# Reshaping a minibinder against a GFA family protein

The target is a GFA family protein from Betaproteobacteria.

Target sequence: MIRGSCLCGQVRYEITGPLRGALNCHCSMCRKAHGAAFRSRASVKASDFRWTQGAELVTFYESSPGNHRGFCRVCGSPLLSRFDFEPSFYGLPLGALDDDPGIKPKRHVFVA

Starting minibinder: GREEQLQFQKEVMDKVREVAGKPELYRPLMRFFISKIREYREEIRNDPSFQEVVASILAKILFEFPKPAEEDDEFGIKINV

Co-folded model of the target and the binder:
């Protein structure tokens, strides 16, 4: 079990399944959404993810058609991506995890 | 533009769903994906929205085929356009 939360601690979630599909994405949207040189992320089945606190504080922004970036509207922390093309899996920024996921993404995409 | 992005997404995701659950088809799927990236290369290069879709689909492919980081030597993830 791996837990995650936003900076202010009001939004919390748990993951009960494997994290896979690890990537470091350098595109401008990832850099801006995370205030960082790249977004480090992995994927989980939606059925293995649950909000444990503060789900109502999550706002989703559609950054491109069918791609929804969820963040805590109180503190701004990016928390989750959802995809219309595949609603059964979520993307998770690794920076929001409170437990060690046991993985470190090695692949980089869109390095300028 | 948006039309090319949606077409790319449809073509690639139809193939991903077709080969889902068949780990032996990872390499043909990745070859197809890379060929579609090359086909839309200029559209992807100039559009962060399109780049986001490409990255999201790659993440889905890698989720479906969890094994082979090292076996990417043939495909090398070369999505720098």

Every structure and binding effect described here is a computer prediction, not a measurement.

## Helix 4 and its surroundings

True or false: with L62M and F63M, the binder no longer binds the target as well as the starting design.

Result: False; predicted binding is about the same, and the starting design remains the current lead. On binder helix 4, Met62 keeps leucine's contact with target Gly21 and trades Arg107 for Leu23. Met63 still reaches the target's Arg20, Ser43, Val44 and Lys45, losing only Phe89. Long, flexible methionine seems a fair substitute at both sites.

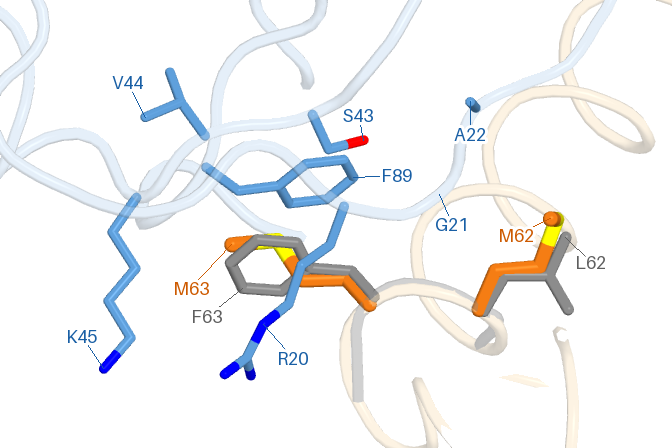
L62M and F63M near target Arg20, Gly21, Lys45 and Phe89, with old side chains in gray, new ones in orange and target residues in blue. Throughout, dashed lines are the polar contacts of just the one model drawn; the text counts only contacts that most of the models share.

Does the A59S and K60Y mutant lose affinity for the target?

Result: No, it gains predicted affinity and becomes the current lead. Binder Ser59, like alanine, only grazes the target. Next door, Lys60 gives up a salt bridge to target Glu86, but Tyr60 hydrogen-bonds to that residue, keeps Phe89 and adds Phe85. An aromatic ring plausibly suits these phenylalanines, though the serine may also contribute.

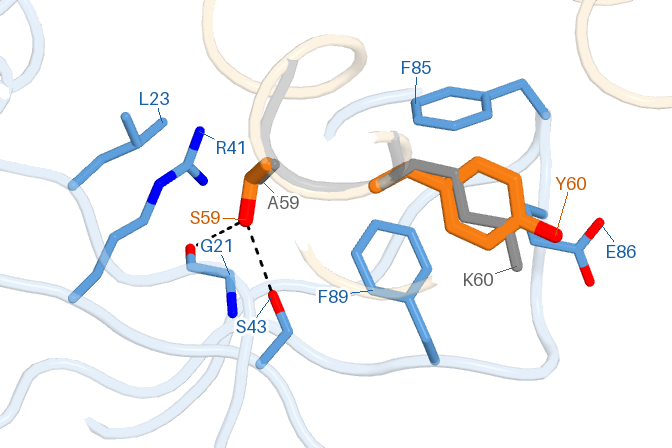
A59S and K60Y with target Arg41, Phe85, Glu86 and Phe89.

Do A69R and N80F improve complementarity at the interface?

Result: No, predicted binding worsens. Asn80, in the binder's tail, hydrogen-bonds to the backbone of target Phe110 and Val111, whereas Phe80 merely brushes Val111. Arg69 on helix 5 finds no stable partner, where alanine skims target Arg107. The lost tail bonds are the likelier cost.

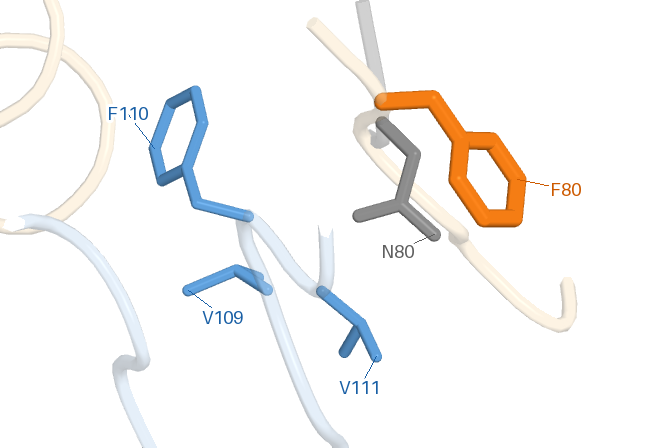
N80F beside target Val109, Phe110 and Val111.

If L6Y and F63L were made, would binding suffer?

Result: Yes, binding is predicted to suffer. Binder Leu63 loses Phe63's contact with target Lys45 and its backbone hydrogen bond to Arg20. On helix 1, Tyr6 replaces an unengaged leucine but only grazes target Pro65. Binder Glu52 and Ser56 also lose hydrogen bonds, so the damage may extend along helix 4.

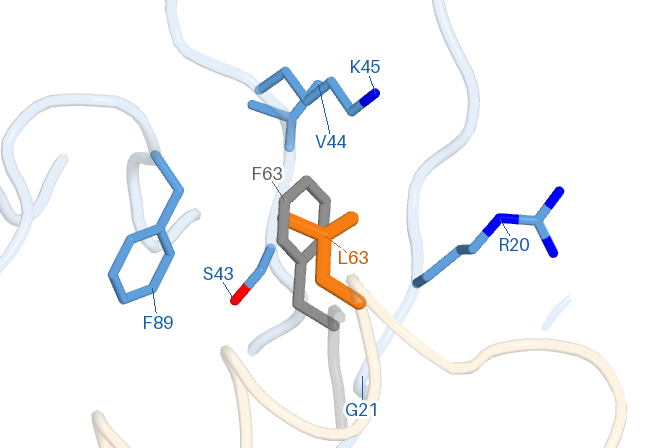
F63L among target Arg20, Ser43, Val44, Lys45 and Phe89.

True or false: with R17W and D72Q, the binder no longer binds as well as the current lead.

Result: True, it is predicted to bind less well. Arg17 on binder helix 1 hydrogen-bonds to the backbone of target Phe85 and forms a salt bridge with Glu86. Tryptophan does neither, which probably outweighs a new bond from binder Ser59 to target Arg41. Position 72 on helix 5 only skims target Arg107 either way.

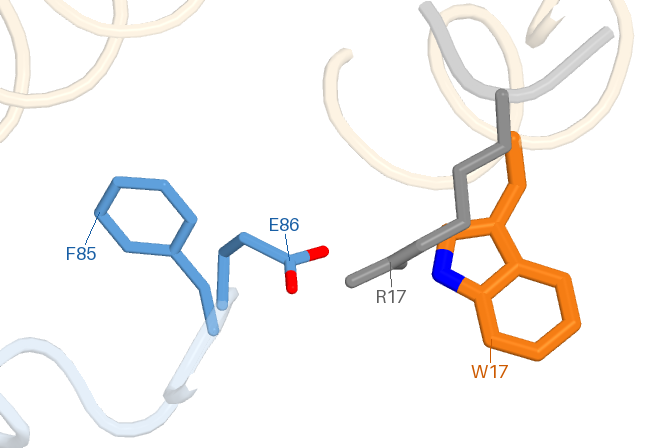
R17W beside target Phe85 and Glu86.

Does the Q9W and S59N mutant lose affinity?

Result: Yes, predicted affinity falls sharply. Binder Trp9 meets target Phe85 as glutamine does, Asn59 presses against target Leu23 and Arg41 where serine sits lightly, and binder Ile57 loses Phe85. The contacts do not readily explain so large a drop, though the bigger side chains may crowd the interface.

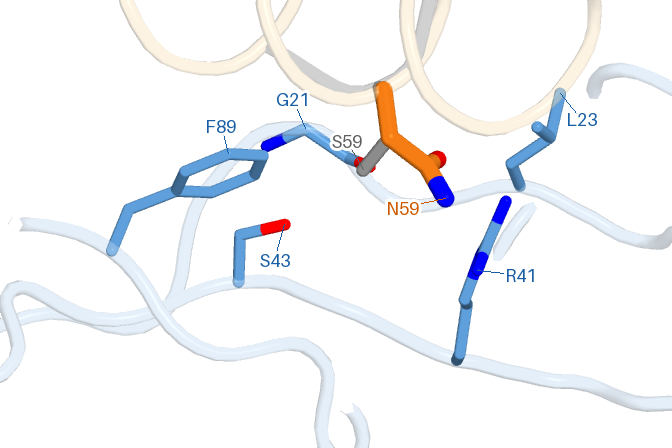
S59N among target Gly21, Leu23, Arg41 and Ser43.

Do S49Y and S56P improve the fit to the target?

Result: No, modelled binding worsens. Binder Tyr49 makes firmer contact with target Ser64. Pro56 stays against target Phe83 and Phe85 but loses serine's hydrogen bond to Asn67. Proline also lacks the backbone NH that a helix relies on, so it may distort helix 4.

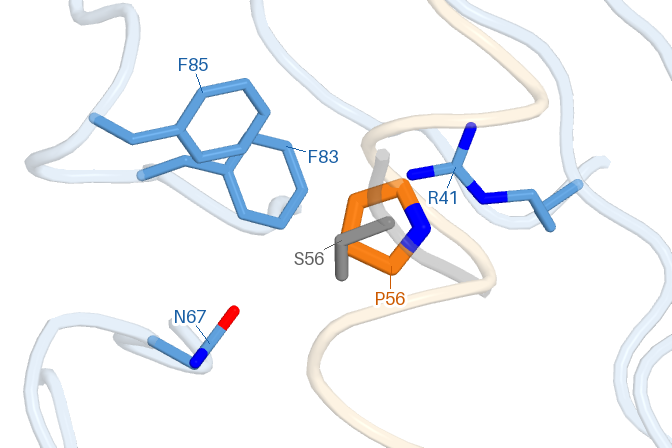
S56P with target Asn67, Phe83 and Phe85.

If S49A and F63V were made, would binding suffer?

Result: Yes, it is expected to suffer. Binder position 49 stays marginal, but Val63 keeps only target Arg20, letting go of Ser43, Val44, Lys45 and Phe89. Binder Tyr60 also slips off target Phe85. Valine is probably too short to span this patch.

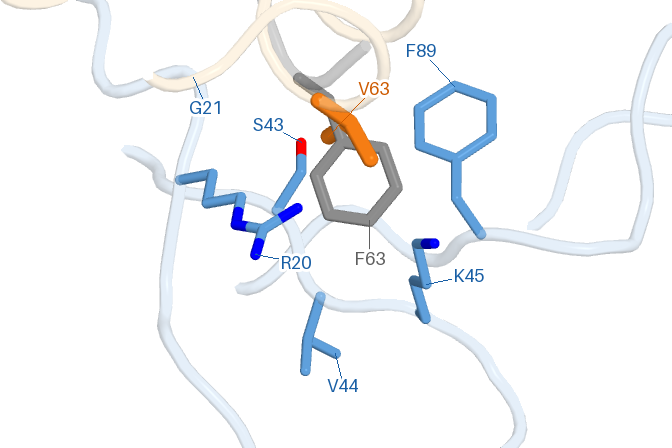
F63V facing target Arg20, Ser43, Val44, Lys45 and Phe89.

## Helix 1 and the target's Arg107 to Val111 loop

True or false: with Q5N and V54Q, the binder no longer binds as well as the current lead.

Result: False; it is predicted to bind better and becomes the current lead, retaining Ser59 and Tyr60. Binder Asn5 rests against target Pro65, which Gln5 only brushes, while Gln54 keeps valine's contact with target Phe110.

Helix 1 appears to settle differently: its Arg2 gains a salt bridge to target Glu62, Leu6 meets Pro65, and Gln9 leaves Phe85 to hydrogen-bond with the Pro65 backbone. Binder Ile44 loses target Phe110. The new helix 1 contacts may explain the gain, but neither replacement can be credited alone.

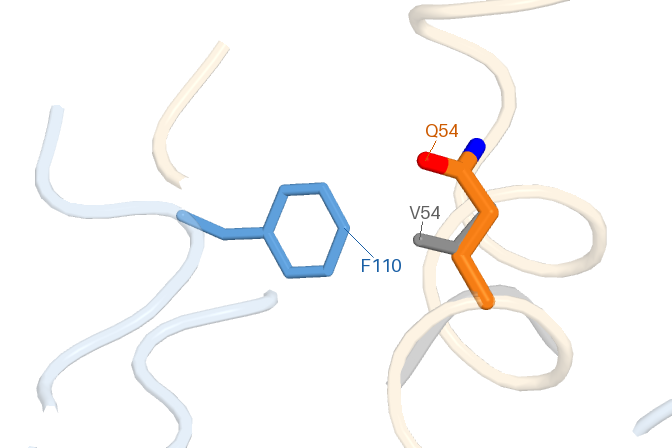
V54Q beside target Phe110.

Does the Q9F and M13S mutant lose affinity?

Result: Yes, computed affinity drops. Binder Phe9 lies against target Gly66, Asn67 and Phe85 but cannot make glutamine's hydrogen bond to Pro65. Ser13 still touches target Phe85, as methionine does. Binder Ser49 also loses its bonds to target Ser64, suggesting that added packing does not repay the missing polar contacts.

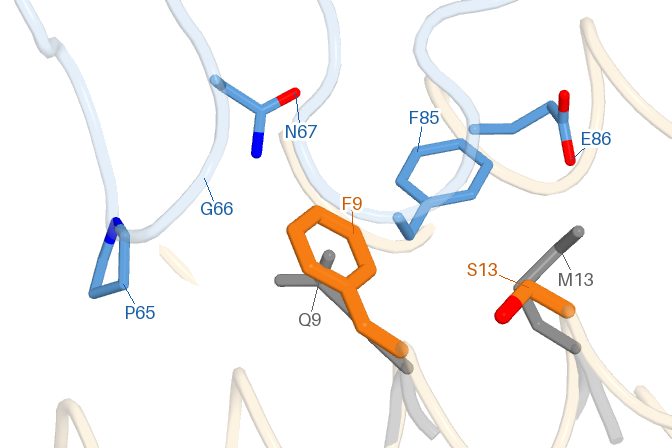
Q9F and M13S with target Pro65, Gly66, Asn67 and Phe85.

Do N5D and L62Y improve complementarity?

Result: No, predicted binding is essentially unchanged, and the current lead stays. Binder Asp5, close to asparagine in shape, holds on to target Pro65. Tyr62 meets the same target residues as leucine: Gly21, Leu23 and Arg107. Both sites seem tolerant, although binder Leu58 and Asn80 shed some packing.

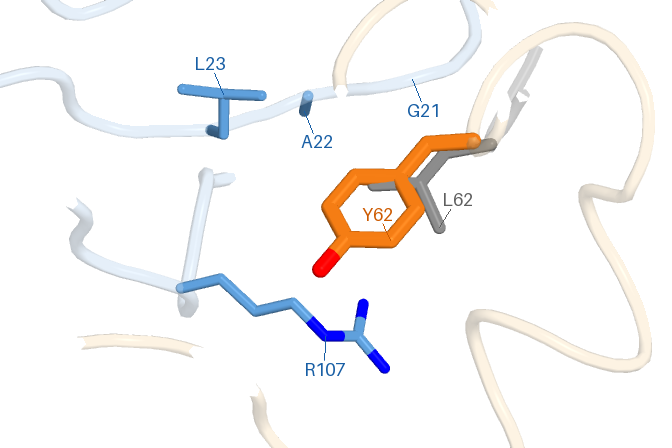
L62Y near target Gly21, Leu23 and Arg107.

If Q51M and D72Q were made, would binding suffer?

Result: No, it is predicted to hold steady, and neither replacement is kept. Binder Met51 takes over glutamine's contact with target Phe110, and Gln72 engages target Arg107 more closely. The tail gains packing with target Val111 but loses a hydrogen bond to Phe110. That D72Q is tolerated here points to R17W as the earlier problem, albeit in a different background.

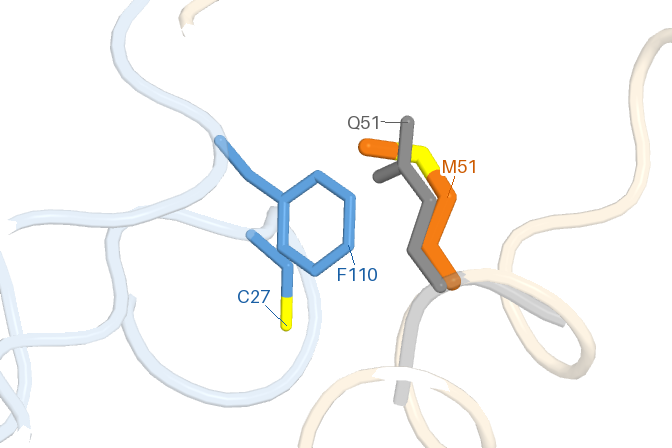
Q51M with target Cys27 and Phe110.

## Around the target's Asn67 and Phe85

True or false: with Q9L and S56E, the binder no longer binds as well as the current lead.

Result: True, predicted binding is far weaker. Binder Glu56 forms salt bridges with target Arg39 and Arg41 but gives up serine's bond to Asn67. Leu9 swaps the hydrogen bond to target Pro65 for contact with Phe85, and helix 1 loses further ties to Glu62 and Pro65. The salt bridges apparently cannot offset those losses, perhaps because burying a charge is itself costly.

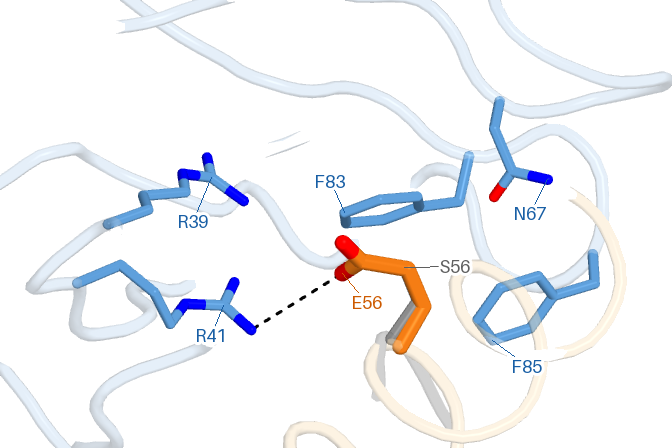
S56E among target Arg39, Arg41, Asn67, Phe83 and Phe85.

Does the E52G and S56Y mutant lose affinity?

Result: Yes, it loses predicted affinity. Glu52 on binder helix 4 hydrogen-bonds to target Ser63 and Ser64 and pairs with Arg69, a network that glycine erases. Tyr56 loses the bond to target Asn67 and shifts from Phe85 to Phe89 while keeping Phe83. Either replacement could account for the decline.

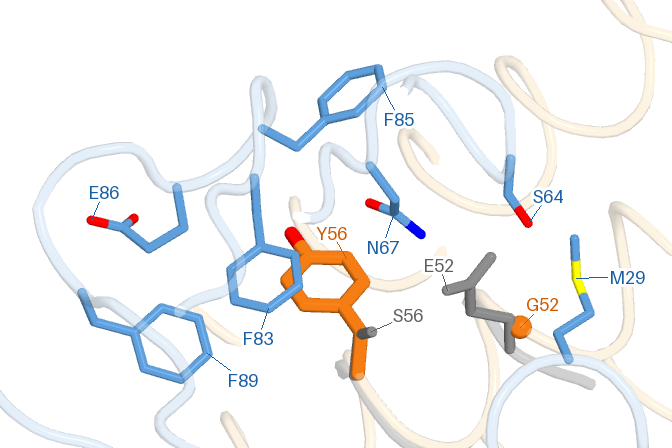
E52G and S56Y with target Ser64, Asn67, Phe83, Phe85 and Phe89.

Do L6D and E52L improve the fit at the interface?

Result: No, modelled binding becomes much worse. Binder Leu52 touches only target Asn67 and cannot reproduce glutamate's polar bonds. Asp6 abandons leucine's contact with target Pro65, binder Asn5 and Gln9 let go of it too, and Arg2 loses its salt bridge. Each site seems to receive the opposite of the chemistry it favors.

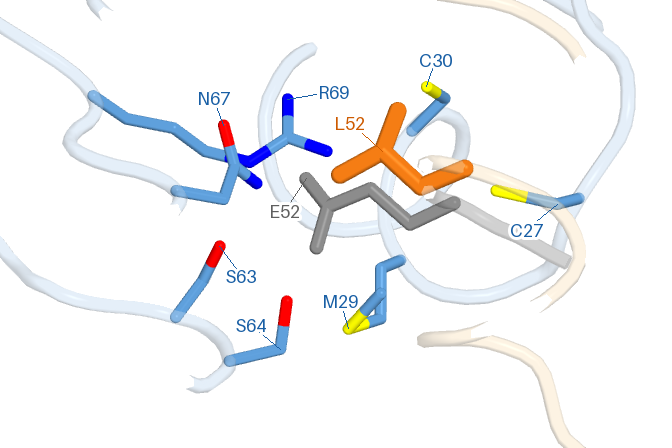
E52L among target Met29, Ser63, Ser64, Asn67 and Arg69.

If N5V and S56M were made, would binding suffer?

Result: Yes, the prediction is weaker binding. Binder Val5 preserves contact with target Pro65, but Met56 keeps only Phe83, losing Phe85 and the bond to Asn67. Binder Gln9 picks up both partners, while Ser49 and Glu52 loosen around target Ser64. Position 56 again appears to prefer a small hydrogen-bonding side chain.

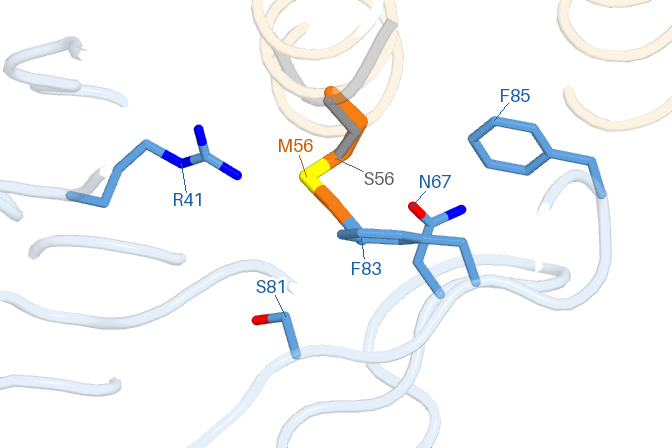
S56M near target Arg41, Asn67, Phe83 and Phe85.

True or false: with R2A and R17Y, the binder no longer binds as well as the current lead.

Result: False; it is predicted to bind about as well, and the current lead stays. Binder Ala2 loses the salt bridge to target Glu62 with no evident net penalty. Unlike tryptophan, Tyr17 keeps a hydrogen bond to the backbone of target Phe85, and it replaces the Glu86 salt bridge with a hydrogen bond. Polar bonding may matter more here than charge.

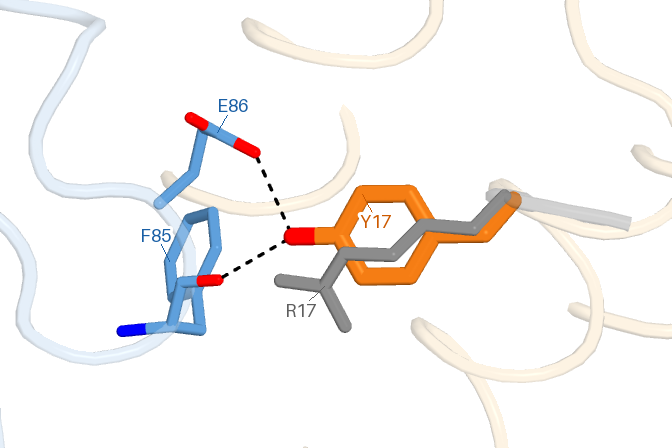
R17Y beside target Phe85 and Glu86.

## The whole interface

The best design carries Q5N, V54Q, A59S and K60Y. It is predicted to bind far better than the starting design, and its interface is modelled with confidence.

Final sequence: GREENLQFQKEVMDKVREVAGKPELYRPLMRFFISKIREYREEIRNDPSFQEVQASILSYILFEFPKPAEEDDEFGIKINV

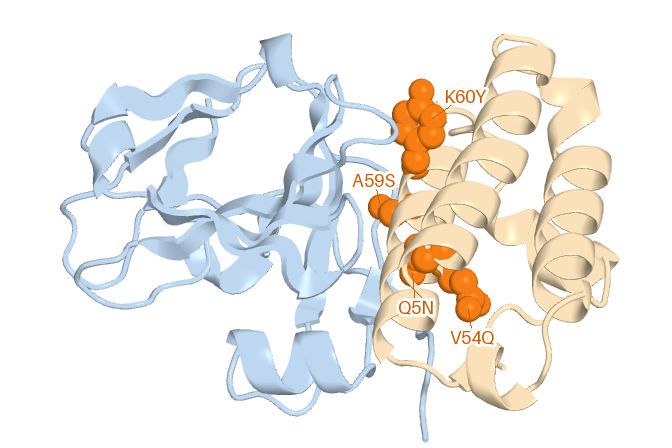
The final complex, with the target in pale blue, the binder in pale orange and the side chains changed from the start as orange spheres.

The predictions favor a binder anchored by helix 4, although paired replacements make each single-site preference an inference. Position 52 suits a glutamate that links target Ser63, Ser64 and Arg69. Position 56 suits a serine bonded to target Asn67, and position 59 seems best kept small. Tyr60 offers a ring to target Phe85 and Phe89, while position 63 calls for a hydrophobic side chain long enough to reach target Lys45, such as phenylalanine or methionine. Positions 51 and 62 are more forgiving.

Around that core, the models favor binder Asn5 and Leu6 against target Pro65, with Gln9 bonded to its backbone. They also favor a hydrogen-bond donor at position 17 that reaches target Phe85 and Glu86, and Asn80 securing the tail to the target's backbone.

The changes to avoid, by these predictions, are proline or bulk at 56, shorter side chains at 63, a negative charge at 6, and nonpolar replacements that strip the hydrogen bonds from 9, 52 or 80.